Designing a nanobody against an archaeal uridylate kinase

The target is uridylate kinase, the enzyme that phosphorylates UMP to UDP, from a Euryarchaeota archaeon. The site combines helix, strand and loop residues, many of them near the C-terminus.

Target sequence: MQDTIVIALGGSLLSSDESDKIDLWKIDFVNLIGSVLDSGMKIFIVVGGGKLARINISKAKKEGVDDEFKLDLIGIDATRENAREIIELFQNVQNLNKNVPQSIEEVSKSFENYDLTIMGGTVPGHTTDTVAIKLAKEIKSKLVVIATNVSHVYTGDPRKDRNATPIEKLSLKELGELSGVGKSIQPGSSFAVDPIGVSLAMDNNLPLVILNGHDVENLRKAIYGEPFKGTIVYGDD

Starting nanobody: QVQLVESGGGLVQAEGSLRLSCLVSGDLFDLFAKGWYRQAPGKQREFVARIYFIGKTEYADSVRGRFTISKDNSKKTLYLQMGSLQPEDTAVYYCRLSSQDSYWGQGTQVTVSS

Structure prediction before any mutation:
């Protein structure tokens, strides 16, 4: 069986204050993905909306759009635009899927044809992380890497709780408890994986890695299975 | 609790072969870089071979071409096939699993007689 990796690529990683930094990041990222493809892995990247989604949604609200379903679709469109931008970085990859799949079913149907697939959102109400975890379940991936603008899962929301500390590793069950899975309690912070995604990972005993994706060498370490700066969430036995 | 148990060591004649095994308990086997180290009497522990999660391998220069690292994810077992053994390969061989923490086995003795 060919091994697969699913990467949830936070949209915040695609917008930088400095164009030189984002260009260097893109070069390093392309090189990393290339090295993983050369090892014989299949790679699936789910790209978030980030700043683009927030801008497009804000613009639509100012123009009078207040239907949450329509606003979610606008956000999804932004994720797909970001995905197409990422696809453009990999035009020299032979087995690149040049289309942006719009559903997990579409990915599953074309799974065997491509080594690199890049997509955005699927349906309203699902975050980038949830889409990545659902995809990993469907294709039986061994790992989901959540590359975002935060370095760790914390014991609480570090923006609201100055006593919150970073967690280096925890079980899926412990993550579920922190995230409020199966309860009406608000999650502890915006740095946690959303409860829908966590519930899916728990149900499938699917390990997760959470890290700051700005540091591409750190991302490489996590993908290679080396010690890295971030959180490893491992399965419960 | 992660536990690593090495086996397959023993006494072998020079130019002979041995296959070491390392059985890993728990879910961490699949995700992390794993490898073999060795420590000869009076020397520091030294790297022998590593296999990364993505399947890439790395070898110390002293064993390249003679040793082969491999894994079986379904059996949670790491292997080291050692060929063309020399007396200088005599050491205690340790299995290591690198994660956010390091995990080590208790070691298995390999003795290569001339």
């Amino acid at each position: 069986m060919q091994d697969t990796i699913v990467i949830a690529l936070g949209g915040s990683l695609l917008s930088s204050d400095e164009s030189d930094k984002i260009d260097l990041w893109k070069i390093d990222f392309v090189n990393l993905i290339g090295s993983v493809l050369d090892s014989g892995m299949k790679i699936f990247i789910v790209v978030g909306g980030g700043k683009l989604a927030r801008i497009n949604i804000s613009k639509a609200k100012k123009e009078g759009v207040d239907d949450e379903f329509k606003l979610d679709l606008i956000g999804i469109d932004a994720t797909r635009e970001n995905a197409r931008e990422i696809i453009e970085l990999f035009q020299n990859v032979q087995n690149l899927n040049k289309n942006v799949p719009q559903s997990i079913e579409e990915v599953s149907k074309s799974f065997e044809n491509y080594d690199l697939t890049i997509m955005g959102g699927t349906v309203p109400g699902h975050t980038t992380d949830t889409v990545a975890i659902k995809l990993a379940k469907e294709i039986k991936s061994k790992l989901v890497v959540i590359a975002t603008n935060v370095s760790h899962v914390y014991t609480g929301d570090p923006r609201k709780d100055r006593n919150a500390t970073p967690i280096e590793k925890l079980s899926l069950k412990e993550l579920g408890e922190l995230s409020g899975v199966g309860k009406s309690i608000q999650p502890g912070s915006s740095f946690a994986v959303d409860p829908i995604g966590v519930s899916l990972a728990m149900d499938n005993n699917l390990p997760l890695v959470i890290l700051n994706g700005h540091d591409v060498e750190n991302l490489r370490k996590a993908i290679y299975g080396e010690p890295f700066k971030g959180t490893i969430v491992y399965g419960d036995d | 609790q992660v536990q690593l148990v090495e086996s397959g060591g023993g006494l072998v004649q020079a130019e002979g072969s041995l296959r070491l095994s390392c059985l890993v308990s728990g879910d961490l086997f699949d995700l992390f870089a794993k490898g073999w180290y060795r420590q000869a009497p009076g020397k520091q522990r030294e790297f022998v071979a590593r296999i990364y999660f993505i399947g890439k391998t790395e070898y110390a220069d002293s064993v390249r071409g003679r040793f082969t690292i491999s894994k079986d994810n379904s059996k949670k077992t790491l292997y080291l096939q050692m060929g063309s053994l020399q007396p200088e390969d005599t050491a205690v061989y340790y299995c290591r699993l690198s994660s956010q923490d390091s995990y080590w086995g208790q070691g298995t003795q390999v003795t290569v007689s001339s």

Residues are numbered sequentially along each chain, not by an antibody scheme. All structures and outcomes here are computed predictions, not laboratory measurements. Each round mutates the working design, the best nanobody so far. Mutated positions always belong to the binder, and target residues are marked as such.

1. The mutations are I54L in CDR2 and Q100K in CDR3. I54 nestles among target V36, S39, M41, I223 and Y224, while Q100 touches target F228 and hydrogen-bonds to target E168 and the F228 and G230 backbones. The variant scores far below the starting design and is dropped. It has no reliable pose, so its contacts are unknown. Leucine's different branching may fit the pocket badly, but the lysine could also be responsible.

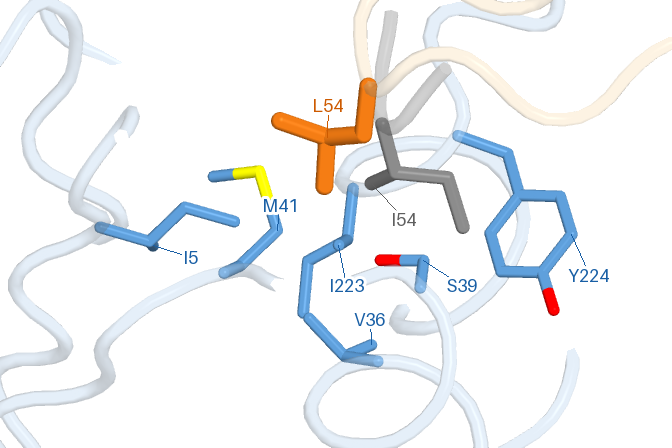
I54L overlaid on the earlier pose, with the old side chain gray, the new one orange, and target residues including V36, M41 and Y224 blue. The close-ups each come from a single predicted structure, whose polar contacts are dashed; the description keeps to bonds found in a majority of the models.

2. This round combines I54W with S99L and Y103E in CDR3. I54 occupies its largely hydrophobic pocket, S99 grazes target P227, and Y103 hydrogen-bonds to target K169. Predicted affinity decreases sharply, and the starting design stays. Again the binder cannot be placed with confidence. Tryptophan may be too bulky for the pocket, although its effect cannot be separated from the others.

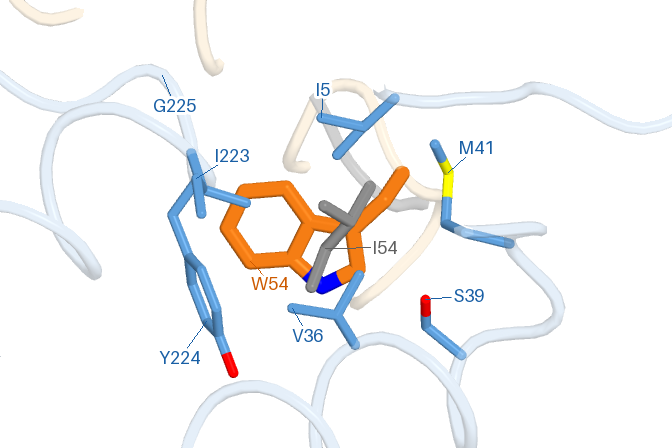
I54W overlaid on the earlier pose, among target V36, S39, M41, I223 and Y224.

3. Next come D27P in CDR1 and Q100E. D27 lies near the similarly negative target D237, and Q100 bonds to target E168 and the F228 and G230 backbones. The variant is a better predicted binder and becomes the working design. P27 rests against target Y234, while E100 gives up glutamine's hydrogen bonds and leans on target P227. Binder K56 loses its packing against target Y224. Exchanging charge repulsion for a nonpolar contact at position 27 plausibly outweighs these losses, though neither mutation is tested alone.

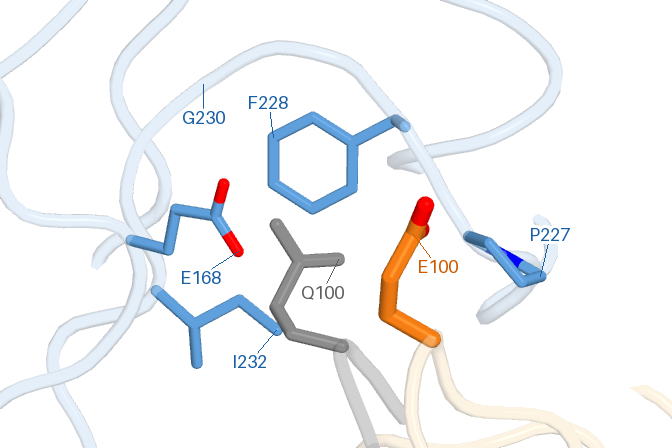
Q100E beside target E168, P227, F228 and G230.

4. F53R replaces a CDR2 phenylalanine that touches target L143 and pairs backbone to backbone with target Y224. Predicted binding is improved, and the mutation is kept. R53 preserves those interactions, packs against target I223, and hydrogen-bonds to the backbones of target A222 and I223. Arginine probably suits this helix end because its aliphatic stem can pack while its guanidinium group donates to exposed carbonyls.

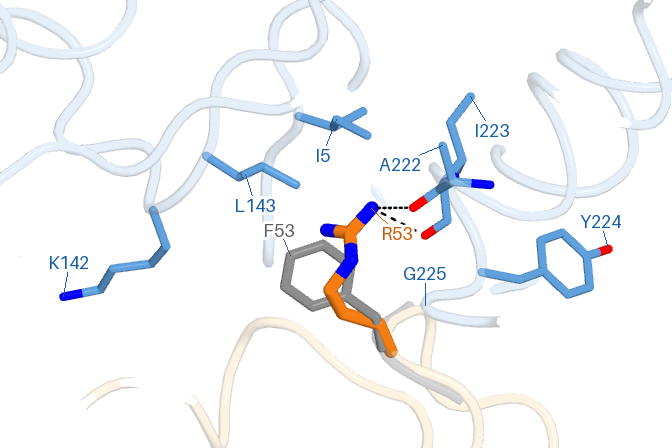
F53R with target L143, A222, I223 and Y224.

5. L28V and F32M in CDR1 are tried with S99I. L28 contacts target Y234, F32 contacts target I232, and S99 brushes target P227. The variant comes out far behind in the prediction and is discarded. V28 has no lasting contact, M32 only skims target G225 and I232, and I99 just reaches target K169 and P227. Looser hydrophobic packing by CDR1 is a likely cause.

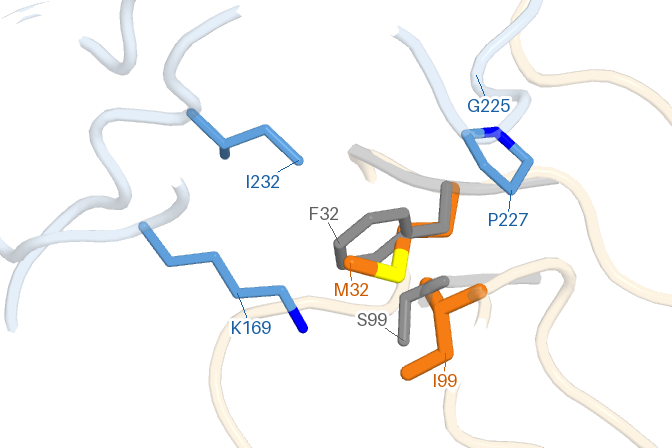
F32M and S99I near target K169, G225, P227 and I232.

6. K56G changes a CDR2 lysine that now makes only glancing contact with target Y224. Predicted binding is reduced, so lysine stays. G56 has no stable contact, but so small a loss hardly explains the result. Glycine may instead make the loop too flexible.

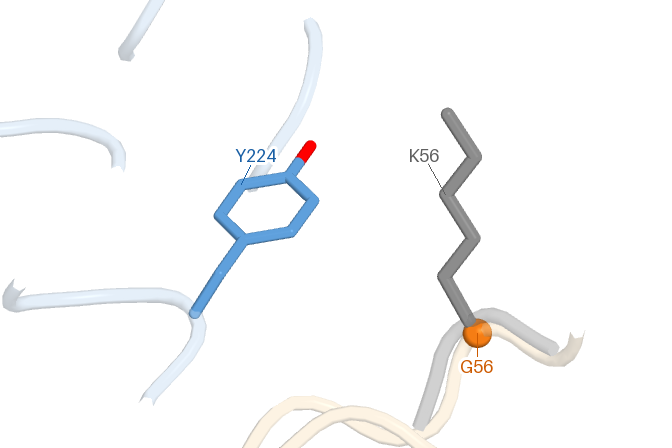
K56G next to target Y224.

7. G26L alters a CDR1 glycine whose backbone hydrogen-bonds to target D237. The variant scores below the working design and is set aside. That bond disappears, and binder P27 and L31 both lose target Y234, although binder R53 gains packing against target Y224. Glycine may allow a backbone shape that holds CDR1 against the target.

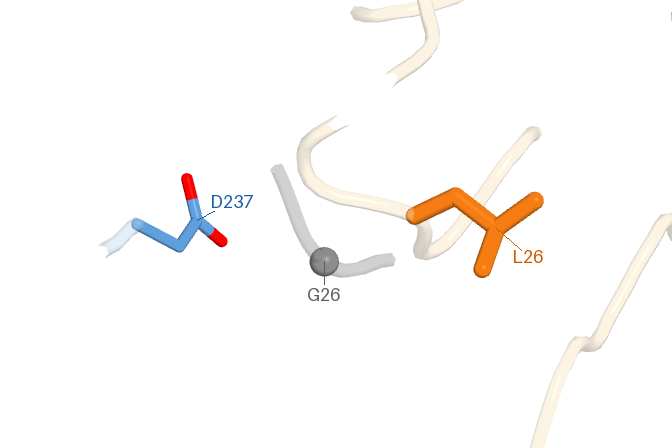
G26L next to target D237.

8. P27D restores the original aspartate, together with S98T in CDR3. P27 sits against target Y234, and S98 lightly touches target G225, E226 and P227. Predicted affinity decreases, and neither mutation is retained. D27 has no steady partner, and T98 remains peripheral. Binder G26 loses its bond to target D237, and binder L31 loses target Y234, suggesting that proline helps organize its neighbors.

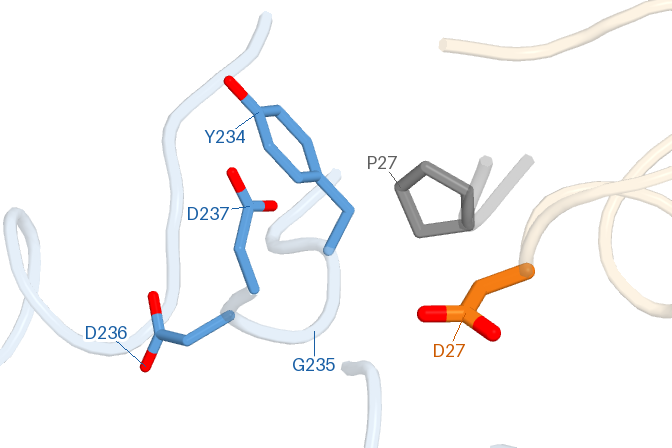
P27D alongside target Y234, G235, D236 and D237.

9. D30Y and F32Y in CDR1 accompany S98N. D30 has no consistent contact, F32 lies against target I232, and S98 skims target G225 to P227. The variant comes out ahead in the prediction, and all three mutations are carried forward. Y30 hydrogen-bonds to target D3 and packs against target K142, while Y32 and N98 keep their predecessors' contacts. Binder R53 gains packing against target G225, and binder K56 bonds to the target S35 backbone. Y30 offers the most visible explanation, but its contribution is not isolated.

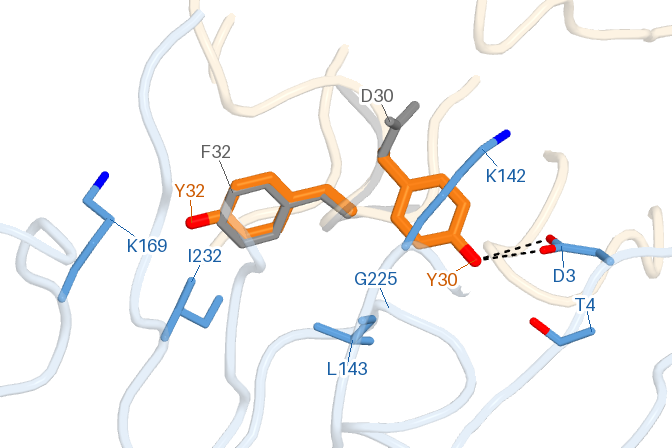
F32Y and D30Y with target D3, K142, G225 and I232.

10. The mutations are Y30R, Y52A and R53L. Y30 engages target D3 and K142, Y52 in CDR2 lies against target Y224 and E226, and R53 bonds to the target A222 and I223 backbones. This is a far poorer predicted binder, and it is rejected. R30 keeps only target K142, and A52 only target Y224. L53 still touches target Y224 and G225 but cannot form side-chain hydrogen bonds. Binder I54 and K56 also lose bonds to target S39 and S35, respectively, so CDR2 as a whole may be less well seated.

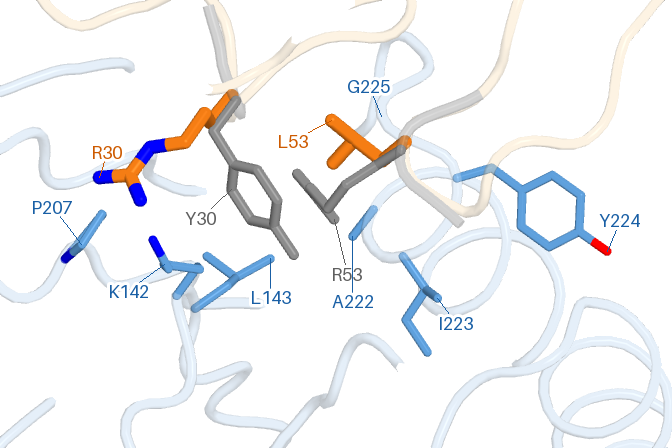
R53L and Y30R with target K142, L143, A222, I223 and Y224.

11. P27D and N98S both restore starting residues. P27 contacts target Y234, and N98 grazes target G225 to P227. Predicted binding is reduced, and the working design stands. S98 makes the same light contacts, but D27 sits near target D237 and binder E100 near target E168, pairing like charges. Binder Y30 loses its bond to target D3. Together with round 8, this points toward aspartate 27 as the liability, though position 98 changes both times.

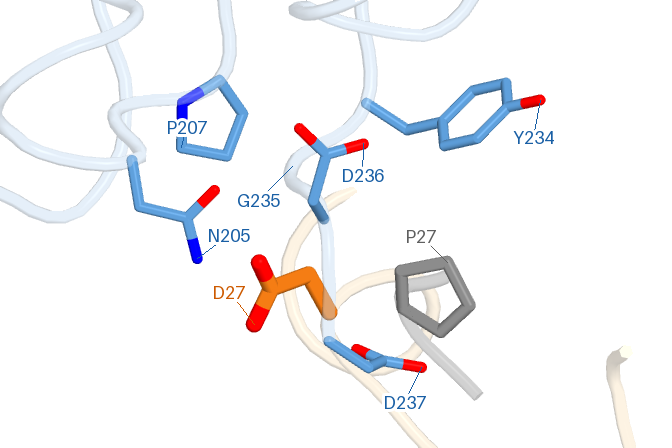
P27D near target P207, Y234 and D237.

12. Y32W is paired with R53L. Y32 touches target I232, while R53 packs against target L143 and G225 and bonds to the helix end. The variant scores below the working design and is not kept. W32 spreads across target E226, P227, F228 and I232, and binder K71 gains a salt bridge to target D3. However, L53 lacks the bonds to target A222 and I223, binder L28 and L31 lose target Y234, and binder Y30 loses its hydrogen bond. The cost may come from removing arginine, from the larger ring displacing CDR1, or both.

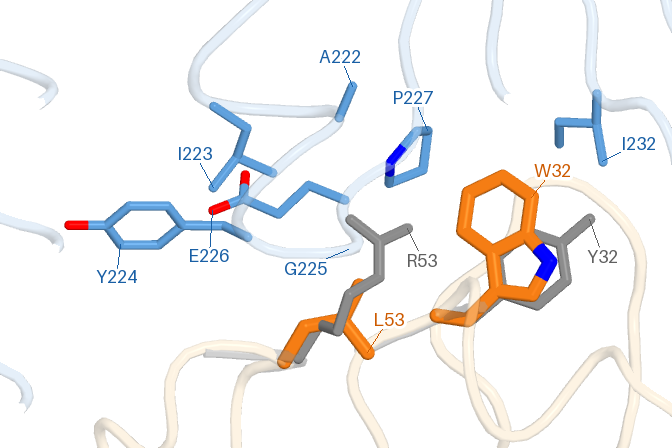
R53L and Y32W with target A222, I223, P227 and I232.

13. L31D in CDR1 is combined with I54L. L31 touches target P207 and Y234, and I54 fills its pocket with a backbone hydrogen bond to target S39. Predicted affinity decreases greatly, and both mutations are dropped. D31 touches target I232 instead, and L54 retains only target M41 and Y224. Binder G26, Y30 and K56 also lose hydrogen bonds. A charge on a nonpolar patch and a mismatched shape in the pocket are both plausible causes.

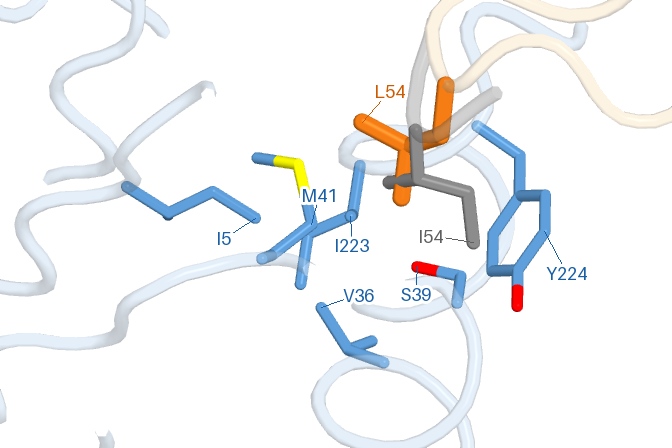
I54L among target V36, S39, M41, I223 and Y224.

14. K56V replaces a lysine that now packs against target S39 and Y224 and hydrogen-bonds to target Y224 and the S35 backbone. Predicted binding is essentially unchanged, and the working design keeps lysine. V56 only brushes target S39 and Y224, so lysine's bonds appear dispensable. With round 6, this suggests that having a side chain here, perhaps to restrain the backbone, matters more than its charge.

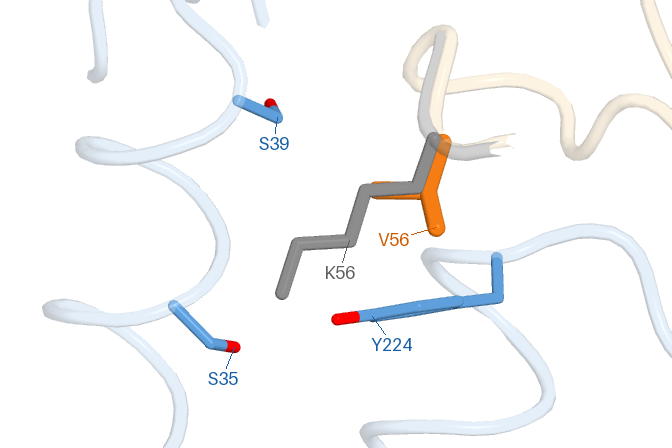
K56V beside target S35, S39 and Y224.

The best design overall is the one from round 9, carrying D27P, D30Y, F32Y, F53R, S98N and Q100E. It is a far better predicted binder than the start, with a confidently modelled interface.

Final sequence: QVQLVESGGGLVQAEGSLRLSCLVSGPLFYLYAKGWYRQAPGKQREFVARIYRIGKTEYADSVRGRFTISKDNSKKTLYLQMGSLQPEDTAVYYCRLNSEDSYWGQGTQVTVSS

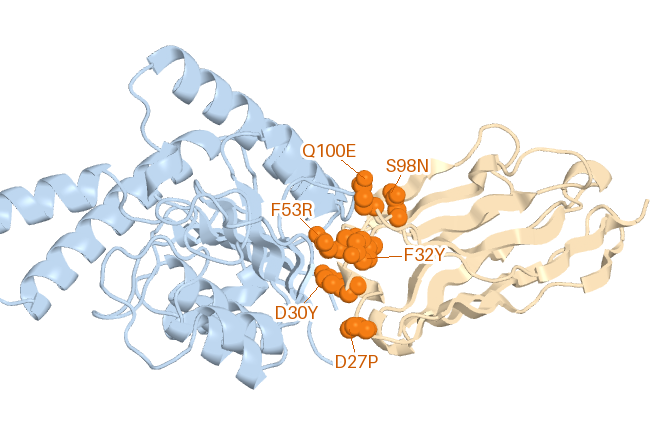
The final complex, with the target pale blue, the binder pale orange, and side chains that differ from the start as orange spheres.

The predictions favor an interface carried mainly by CDR1 and CDR2. In CDR2, the clearest preference is for arginine at 53, which can both pack and bond to the target A222 and I223 backbones. It is flanked by an aromatic Y52 against target Y224 and E226, and a beta-branched I54 in the hydrophobic pocket. Position 56 accepts lysine or valine.

In CDR1, the predictions favor glycine at 26 and, on the evidence of combined mutations, proline at 27 and leucines at 28 and 31 around target Y234. The favored design also places tyrosine at 30 toward target D3 and K142, and a single aromatic ring at 32 against target I232. Binder A33 pairs with the target G225 backbone, binder D101 and Y103 hold target K169, and framework K76 forms a salt bridge with target D237.

The predictions disfavor leucine at 26 and glycine at 56. Less certainly, because other mutations accompany them, they also disfavor aspartate at 27 or 31, leucine at 53, and leucine or tryptophan at 54.